Interviewer: What chemical problem does this site pose?

Designer: The target, a glutaredoxin family protein from Actinomycetota, mixes charge with grease. A short helix and a strand display arginines, while a leucine, a tryptophan and two tyrosines offer nonpolar surface nearby. Our binder, a nanobody, has to accommodate both. All the structures and binding effects we discuss are predicted by computation, not measured in a laboratory.

Interviewer: Here are the sequences, each numbered sequentially along its chain.

Target: MGDGAAPRDADARRRLRPRRAAGRGGDRHAGHLPVAEVVLYHAEGCHLCERARGVVAGLRGELGFELREVDITGDPALEAEYRQWLPVVEIDGRRRFTYYVQPDAFRRAVAQAGR

Starting nanobody: EVQLVESGGGLVQAGDSLRLSCTASGRTSDRVLVAWFRQAPGKEREFVSVILMDDGISDYADSVRGRFSISADSAKNTVYLQMNSLKPEDTAVYYCAVPLEPPDGGSYDPAPSFHWGQGTQVTVSS

Co-folded model of the target and the binder:
């Protein structure tokens, strides 16, 4: 399933998959702690980021996860990795949401991560 | 499945305006957002704009902010991209896209897969 650097002219079904920057894995809880770590990547002036922050923060009391917010503004590596997908939500180091956080999907993702 | 049809492209002069349309048909009840991307010759497809369908919150790539405006008419299953003050650098094939749902509650790693329209050509002469 190779994806060239440019799409074929007529192939609108091709997936868009940007290359991931060299990873910065956060420390993972070694399966002994049921608490998921949620990271919200955001930037100055990002309206969708503010919407996503509201959803994630609003669910924190219900779900009991650790939340970290990372402002990518001005960091070249983070800008290259995340800018065009903002907001990005990672759970235990895995990208689970871009642009929008569906509350029910988020509940399920946090529940799965805590196992 | 969802079908996406873009229209409204054409050849214009620098400084002109165009309005692109993206009309969706088929299964649209789960569509949470619509994005526009563009691809210039020899370049990778790049993000242009996105709109959330439930409340119209939108965002833009820095290169188009202030010149482009995205909007939705949910009754017509149509999203518009109003492009003002066009520059030759805006020349590209423009695609609308909706994200596919991750299978079995999976993740968008590293980015969502999209269902894409066929694209509409915009050419801006100097």
């Amino acid at each position: 399933m190779g994806d060239g650097a440019a799409p074929r002219d007529a192939d609108a079904r091709r997936r868009l998959r940007p290359r991931r920057a060299a990873g910065r894995g956060g420390d993972r809880h070694a399966g002994h702690l049921p608490v998921a770590e949620v990271v919200l990547y955001h930037a100055e002036g990002c309206h969708l980021c503010e919407r996503a922050r509201g959803v994630v923060a609003g669910l924190r009391g219900e779900l009991g996860f650790e939340l970290r917010e990372v402002d990518i503004t001005g960091d070249p590596a983070l800008e290259a990795e995340y800018r065009q997908w903002l907001p990005v939500v990672e759970i235990d180091g895995r990208r689970r949401f871009t642009y929008y956080v569906q509350p029910d999907a988020f509940r399920r993702a946090v529940a799965q991560a805590g196992r | 499945e969802v079908q996406l049809v873009e229209s409204g492209g054409g050849l214009v002069q620098a400084g002109d305006s165009l309005r692109l349309s993206c009309t969706a048909s088929g299964r649209t009840s789960d569509r949470v957002l619509v994005a526009w991307f563009r691809q210039a010759p020899g370049k990778e497809r790049e993000f242009v704009s996105v709109i959330l369908m439930d409340d119209g919150i939108s965002d833009y790539a820095d290169s188009v902010r202030g010149r482009f405006s995205i909007s939705a008419d949910s009754a017509k299953n149509t999203v518009y991209l109003q492009m003002n003050s066009l520059k030759p650098e805006d020349t590209a094939v423009y695609y609308c896209a909706v994200p596919l749902e991750p299978p079995d509650g999976g993740s968008y790693d590293p980015a969502p897969s999209f269902h894409w329209g066929q694209g509409t050509q915009v050419t801006v002469s100097s």

Each variant is compared with the baseline, the best design so far. What does L52->G do in the binder's CDR2?

Designer: L52 rests against the target's L48, R51 and Y100. With glycine, predicted binding is far weaker, and no reliable pose emerges. The leucine probably fills the space between the target's helix and its tyrosine loop, which glycine leaves empty.

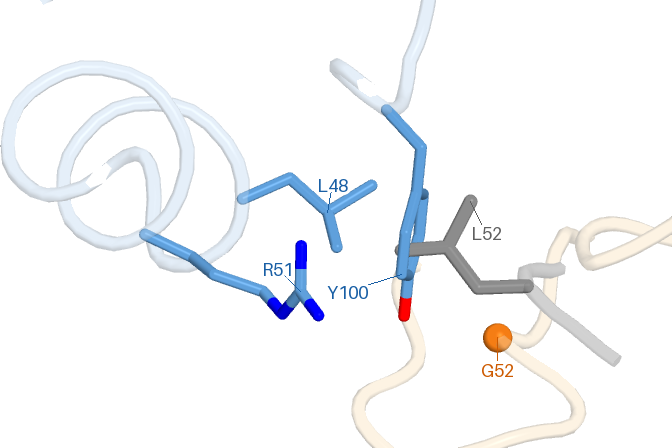
L52->G beside the target's L48, R51 and Y100, with the old side chain gray, the new one orange and target residues blue. Here and below, any dashes link polar atoms that lie close in one sampled model; the text counts only contacts that most of the models share.

Interviewer: And P112->F, in CDR3?

Designer: The proline lies against the target's W85 and T98. Predicted binding is essentially unchanged. The phenylalanine finds no consistent partner, and the binder moves, losing contacts from P110 to the target's R95 and from A111 to its W85. The binder's V32 and F114 pick up the target's Q102 and T98, respectively, which may compensate.

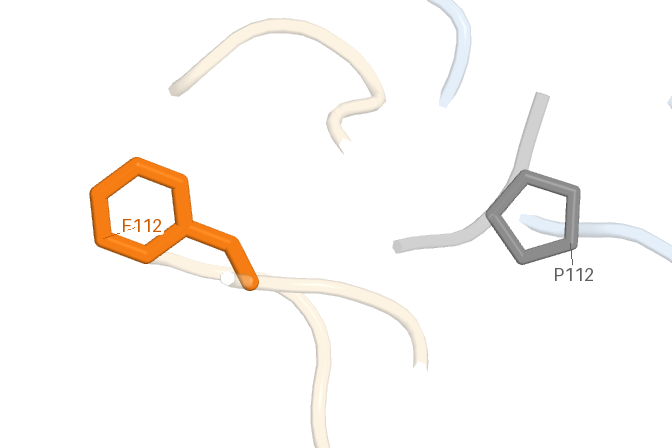
P112->F, with the old binder laid onto the new pose and no target residue close enough to draw.

Interviewer: What about V50->L, in CDR2?

Designer: V50 only grazes the target's L48 and Y99. The predicted effect is strongly negative, with no trustworthy pose to inspect. My inference is that the space suits valine and cannot take a longer side chain.

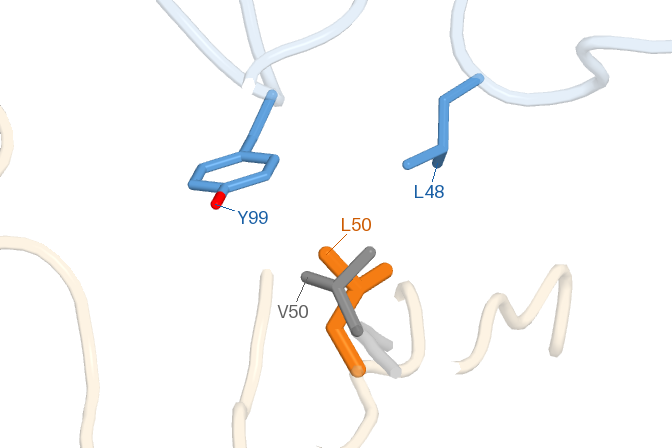
V50->L near the target's L48 and Y99.

Interviewer: Suppose position 112 becomes polar, with P112->N?

Designer: This again replaces the proline touching the target's W85 and T98, and the predicted effect is neutral. Asparagine makes no lasting contact, the pose moves, and the binder's P110 and A111 lose the same contacts as with phenylalanine. Two such different replacements suggest that this proline's packing is dispensable.

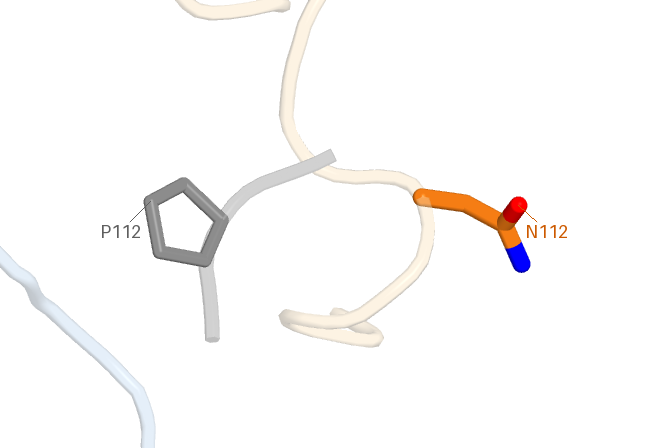
P112->N, with the old binder laid onto the new pose and no target residue within drawing range.

Interviewer: How does D55->I fare, in CDR2?

Designer: D55 forms a salt bridge with the target's R51. Predicted binding is weaker. Isoleucine reaches the target's Y100, but the binder shifts, and its D54 and L52 also let go of R51, while its Y108 leaves the target's F97. One greasy contact apparently cannot repay the loss of both acidic partners for that arginine.

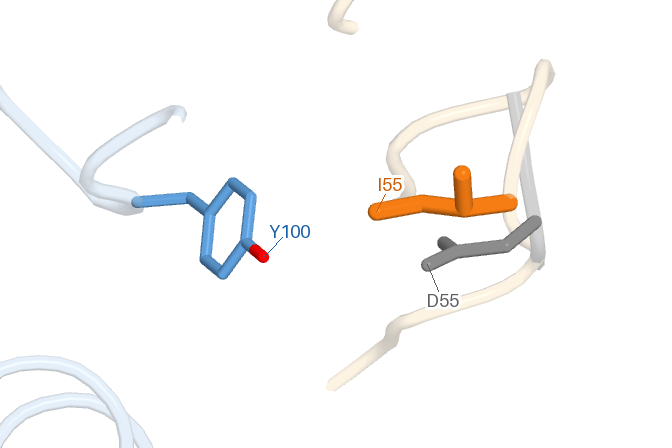
D55->I with the target's Y100, the old binder laid onto the new pose.

Interviewer: And S113->Y, in CDR3?

Designer: The serine touches the target's R15 and hydrogen-bonds to it. Here the predicted effect is negative. Tyrosine gains no stable contact, and in the altered pose the binder's Y108 and P110 lose their backbone hydrogen bonds to the target's R95. Y108 also comes off the target's F97. The bulky ring may pull CDR3 away from the strand.

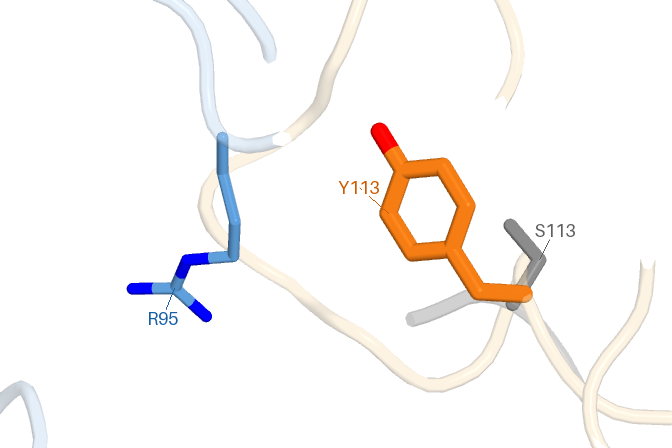
S113->Y with the target's R95, the old binder laid onto the new pose.

Interviewer: What happens with I57->T, in CDR2?

Designer: I57 sits against H47, L48 and R51 on the target's helix. Predicted binding is stronger, so this variant becomes the baseline. The pose adjusts, and threonine keeps H47 and L48 while releasing R51. A smaller, more polar side chain may suit the edge of this charged patch, though the contacts alone do not explain the gain.

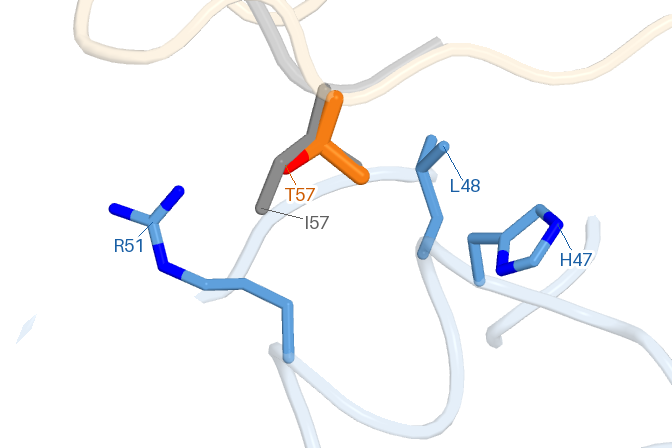
I57->T beside the target's H47, L48 and R51.

Interviewer: With T57 in place, what does P110->A do in CDR3?

Designer: The backbone of P110 hydrogen-bonds to the target's R95. The substitution weakens predicted binding. Alanine hardly reaches R95, and the binder moves, with its G106, S107 and Y108 losing contacts to the target's R96, R94 and R95, respectively. A new salt bridge from the binder's D109 to the target's R94 seems insufficient to offset that looser hold.

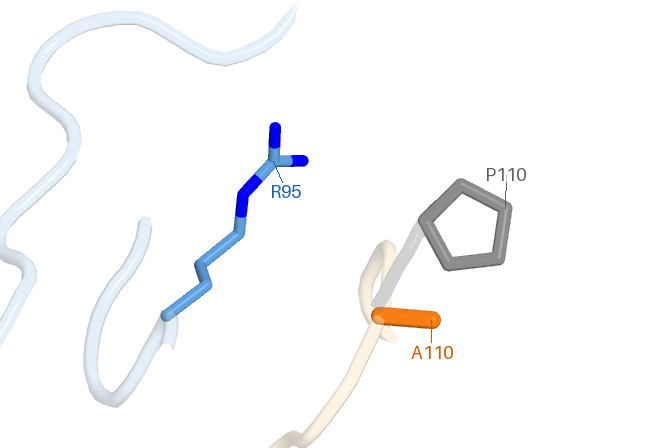
P110->A near the target's R95.

Interviewer: And G106->Y, in the same loop?

Designer: G106 makes a backbone hydrogen bond to the target's R96. The predicted effect is large and negative. Tyrosine lies against the target's R96 and Q112 and hydrogen-bonds to Q112, but the pose changes. The binder's S107 leaves the target's R94, and its Y108 loses the backbone pairing with R95. The ring seems to gain its contacts at the expense of the loop's alignment.

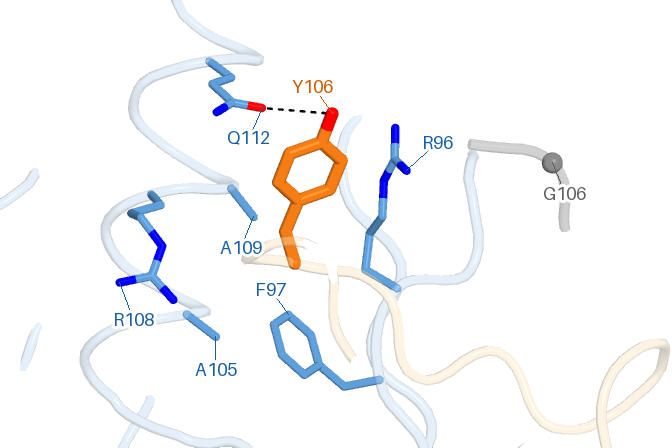
G106->Y among the target's R96, F97, A105, R108, A109 and Q112, with the old binder laid onto the new pose.

Interviewer: What about its neighbor, with G105->W?

Designer: G105 also hydrogen-bonds through its backbone to the target's R96. Predicted binding comes out much weaker. Tryptophan leans on the target's R95 and R96, but the displaced binder loses the G106 and S107 contacts with the strand, and even its V50 parts from the target's Y99. This stretch probably runs too close to the target for so large a ring.

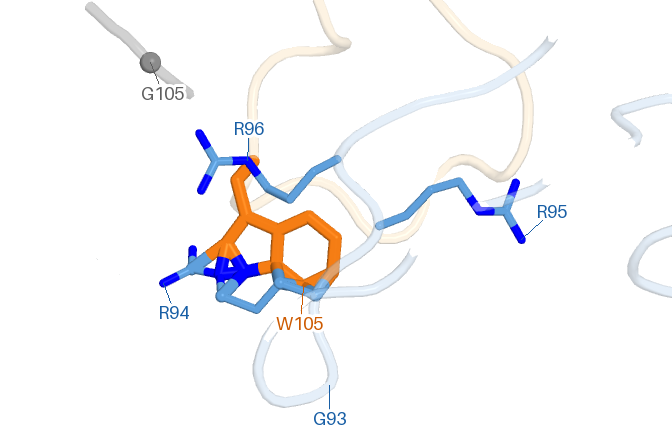
G105->W near the target's G93, R94, R95 and R96, with the old binder laid onto the new pose.

Interviewer: How does P110->R compare with the baseline?

Designer: It replaces the proline whose backbone bonds to the target's R95. The predicted effect is positive, and R110 joins T57 in the baseline. Arginine keeps that bond and adds a salt bridge to the target's E81. As the pose adjusts, the binder's Y108 gains a hydrogen bond to the backbone of the target's T98. Unlike alanine, arginine preserves the hold on R95 and reaches an opposite charge, which plausibly explains their different results.

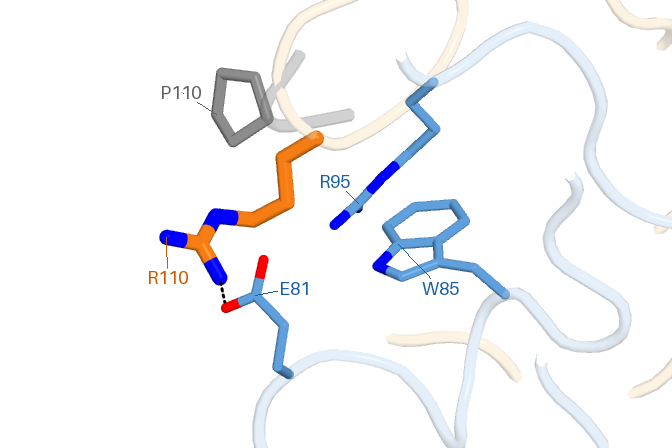
P110->R with the target's E81, W85 and R95.

Interviewer: And S107->T, also in CDR3?

Designer: S107 rests on the target's R94. There is no appreciable change in predicted binding, so serine stays. Threonine touches the target's R95 and R96 as well as R94. Its extra methyl group appears to fit, but touching more residues need not bring a benefit.

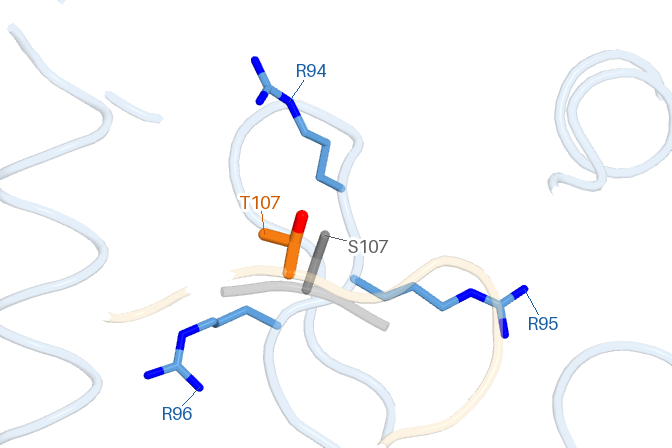
S107->T alongside the target's R94, R95 and R96.

Interviewer: What does removing a charge with D109->Q do?

Designer: This CDR3 aspartate only brushes the target's R95. The predicted effect is negligible, and the baseline stands. Glutamine is just as peripheral, so the charge here probably contributes little, despite the many arginines on the target.

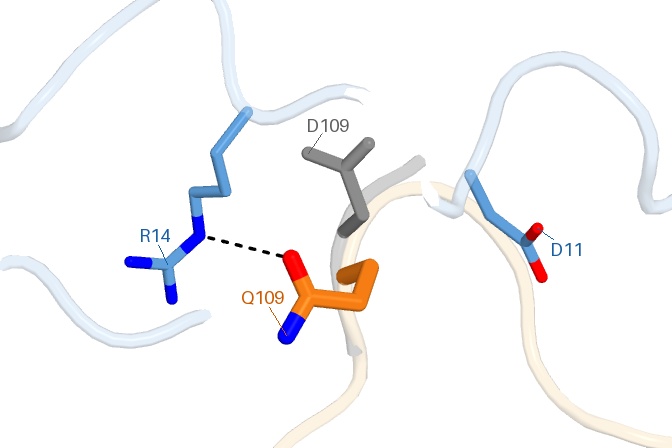
D109->Q with the target's D11 and R14, the old binder laid onto the new pose.

Interviewer: How about G106->W?

Designer: In the present baseline, G106 makes only glancing contact with the target's R96. With tryptophan, predicted binding is weaker. The new residue forms a backbone hydrogen bond to R96, but the binder's S107 loses the target's R94, and its Y108 loses both packing and a hydrogen bond with the target's F97. As with tyrosine, a large ring seems to unseat the residues that follow it.

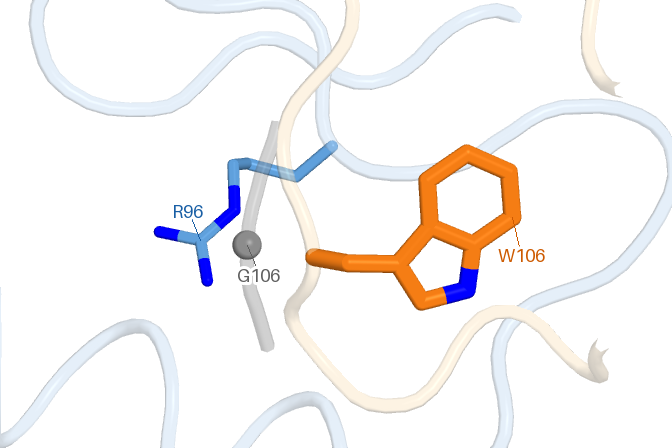
G106->W beside the target's R96.

Interviewer: What does V50->L do on this baseline?

Designer: V50 now sits against the target's L48 and Y99. The predicted effect is again heavily negative. Leucine keeps only L48, which the binder's D59 now touches too. The framework residue F47 loses its packing and backbone hydrogen bond with the target's Q84, and the binder's Y108 loses its bond to the target's F97 backbone. That fits a tight space where extra length disturbs the surrounding interface.

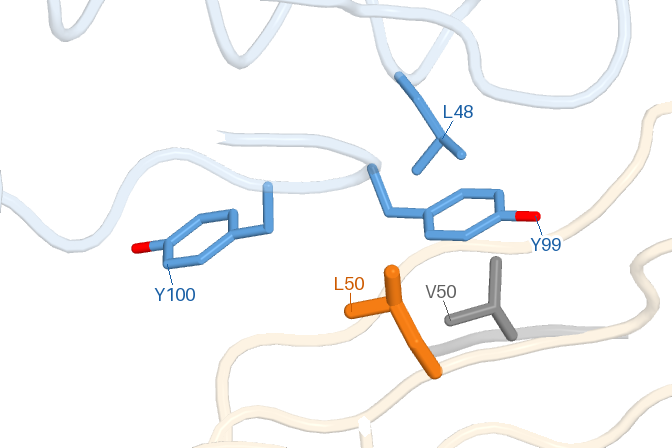
V50->L with the target's L48, Y99 and Y100.

Interviewer: And G106->S?

Designer: The glycine, as before, scarcely meets the target's R96. Predicted binding strengthens, and S106 is carried forward. Serine itself only skims the target's R95 and R96. Elsewhere, the binder's P103 gains the target's Y100, while its F114 loses the target's Y99. Serine may restrain the loop without the crowding an aromatic ring causes, but no direct contact accounts for the improvement.

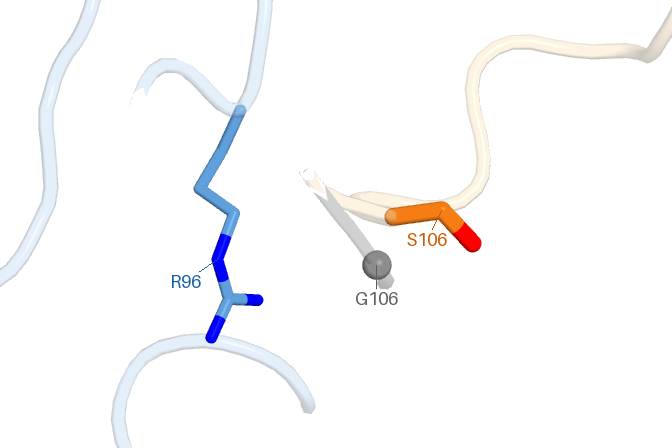
G106->S near the target's R96.

Interviewer: What happens with Y108->R, in CDR3?

Designer: Y108 lies across the target's R95, R96, F97 and T98. Its backbone pairs with that of R95, and it hydrogen-bonds to the backbones of F97 and T98. The substitution makes predicted binding far weaker. Arginine manages only a faint contact with the target's R94, and the binder shifts, its S107 leaving R94 and its F114 leaving the target's W85. The binder's D59 picks up the target's C46, H47 and L48. Losing the ring and its hydroxyl probably removes an anchor, and a positive charge may be repelled by the strand's arginines.

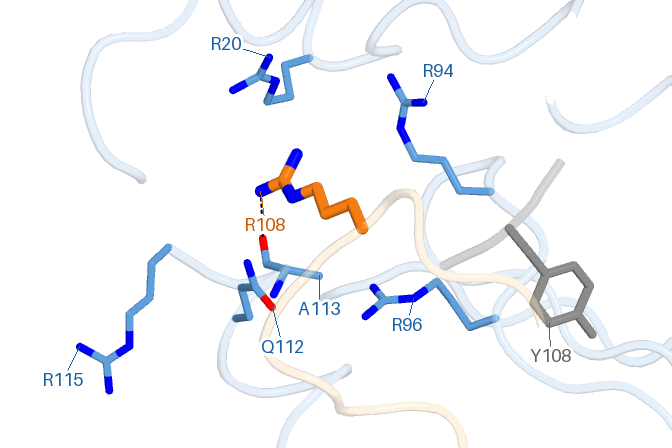
Y108->R with the target's R20, R94, R96, Q112, A113 and R115, the old binder laid onto the new pose.

Interviewer: Which design comes out best overall?

Designer: The one carrying I57->T, G106->S and P110->R. Its predicted binding is far stronger than the starting nanobody's, and its interface is modelled with confidence. R110 retains the backbone bond to the target's R95, although the salt bridge to E81 is not among this design's contacts.

Final nanobody: EVQLVESGGGLVQAGDSLRLSCTASGRTSDRVLVAWFRQAPGKEREFVSVILMDDGTSDYADSVRGRFSISADSAKNTVYLQMNSLKPEDTAVYYCAVPLEPPDGSSYDRAPSFHWGQGTQVTVSS

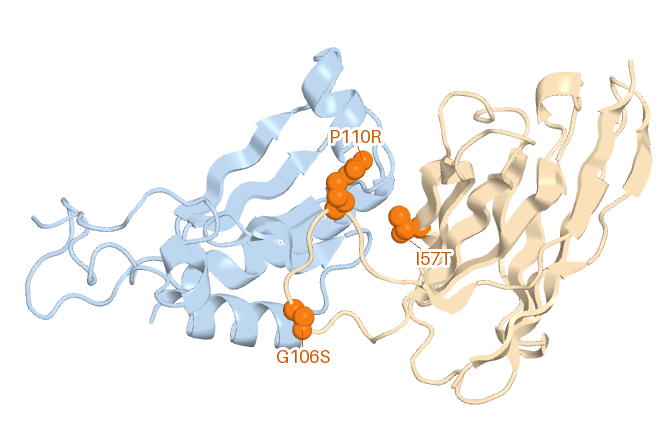
The whole final complex, with the target pale blue, the binder pale orange and the side chains that differ from the start as orange spheres.

Interviewer: So what does this target want from a binder?

Designer: The predictions favor a CDR3 lying closely along the target's strand from R94 to T98, with the binder's Y108 as the anchor. Around it they favor glycine at 105, a small serine at 106 and arginine at 110. Binder positions 107, 109 and 112 tolerate the replacements tried, without gain.

At the target's helix and tyrosine loop, they favor a compact valine at binder position 50, leucine at 52, threonine at 57, and the acidic pair D54 and D55 facing the target's R51. The binder's F37, A111 and F114 cover the target's W85, and its V32, L33 and F47 meet the target's tyrosines, though those binder positions are untested.

The predictions argue against large aromatic rings at binder positions 105, 106 and 113, leucine at 50, glycine at 52, isoleucine at 55, arginine at 108 and alanine at 110. Across these variants, new contacts do not make up for loosening the hold on the target's strand or its R51.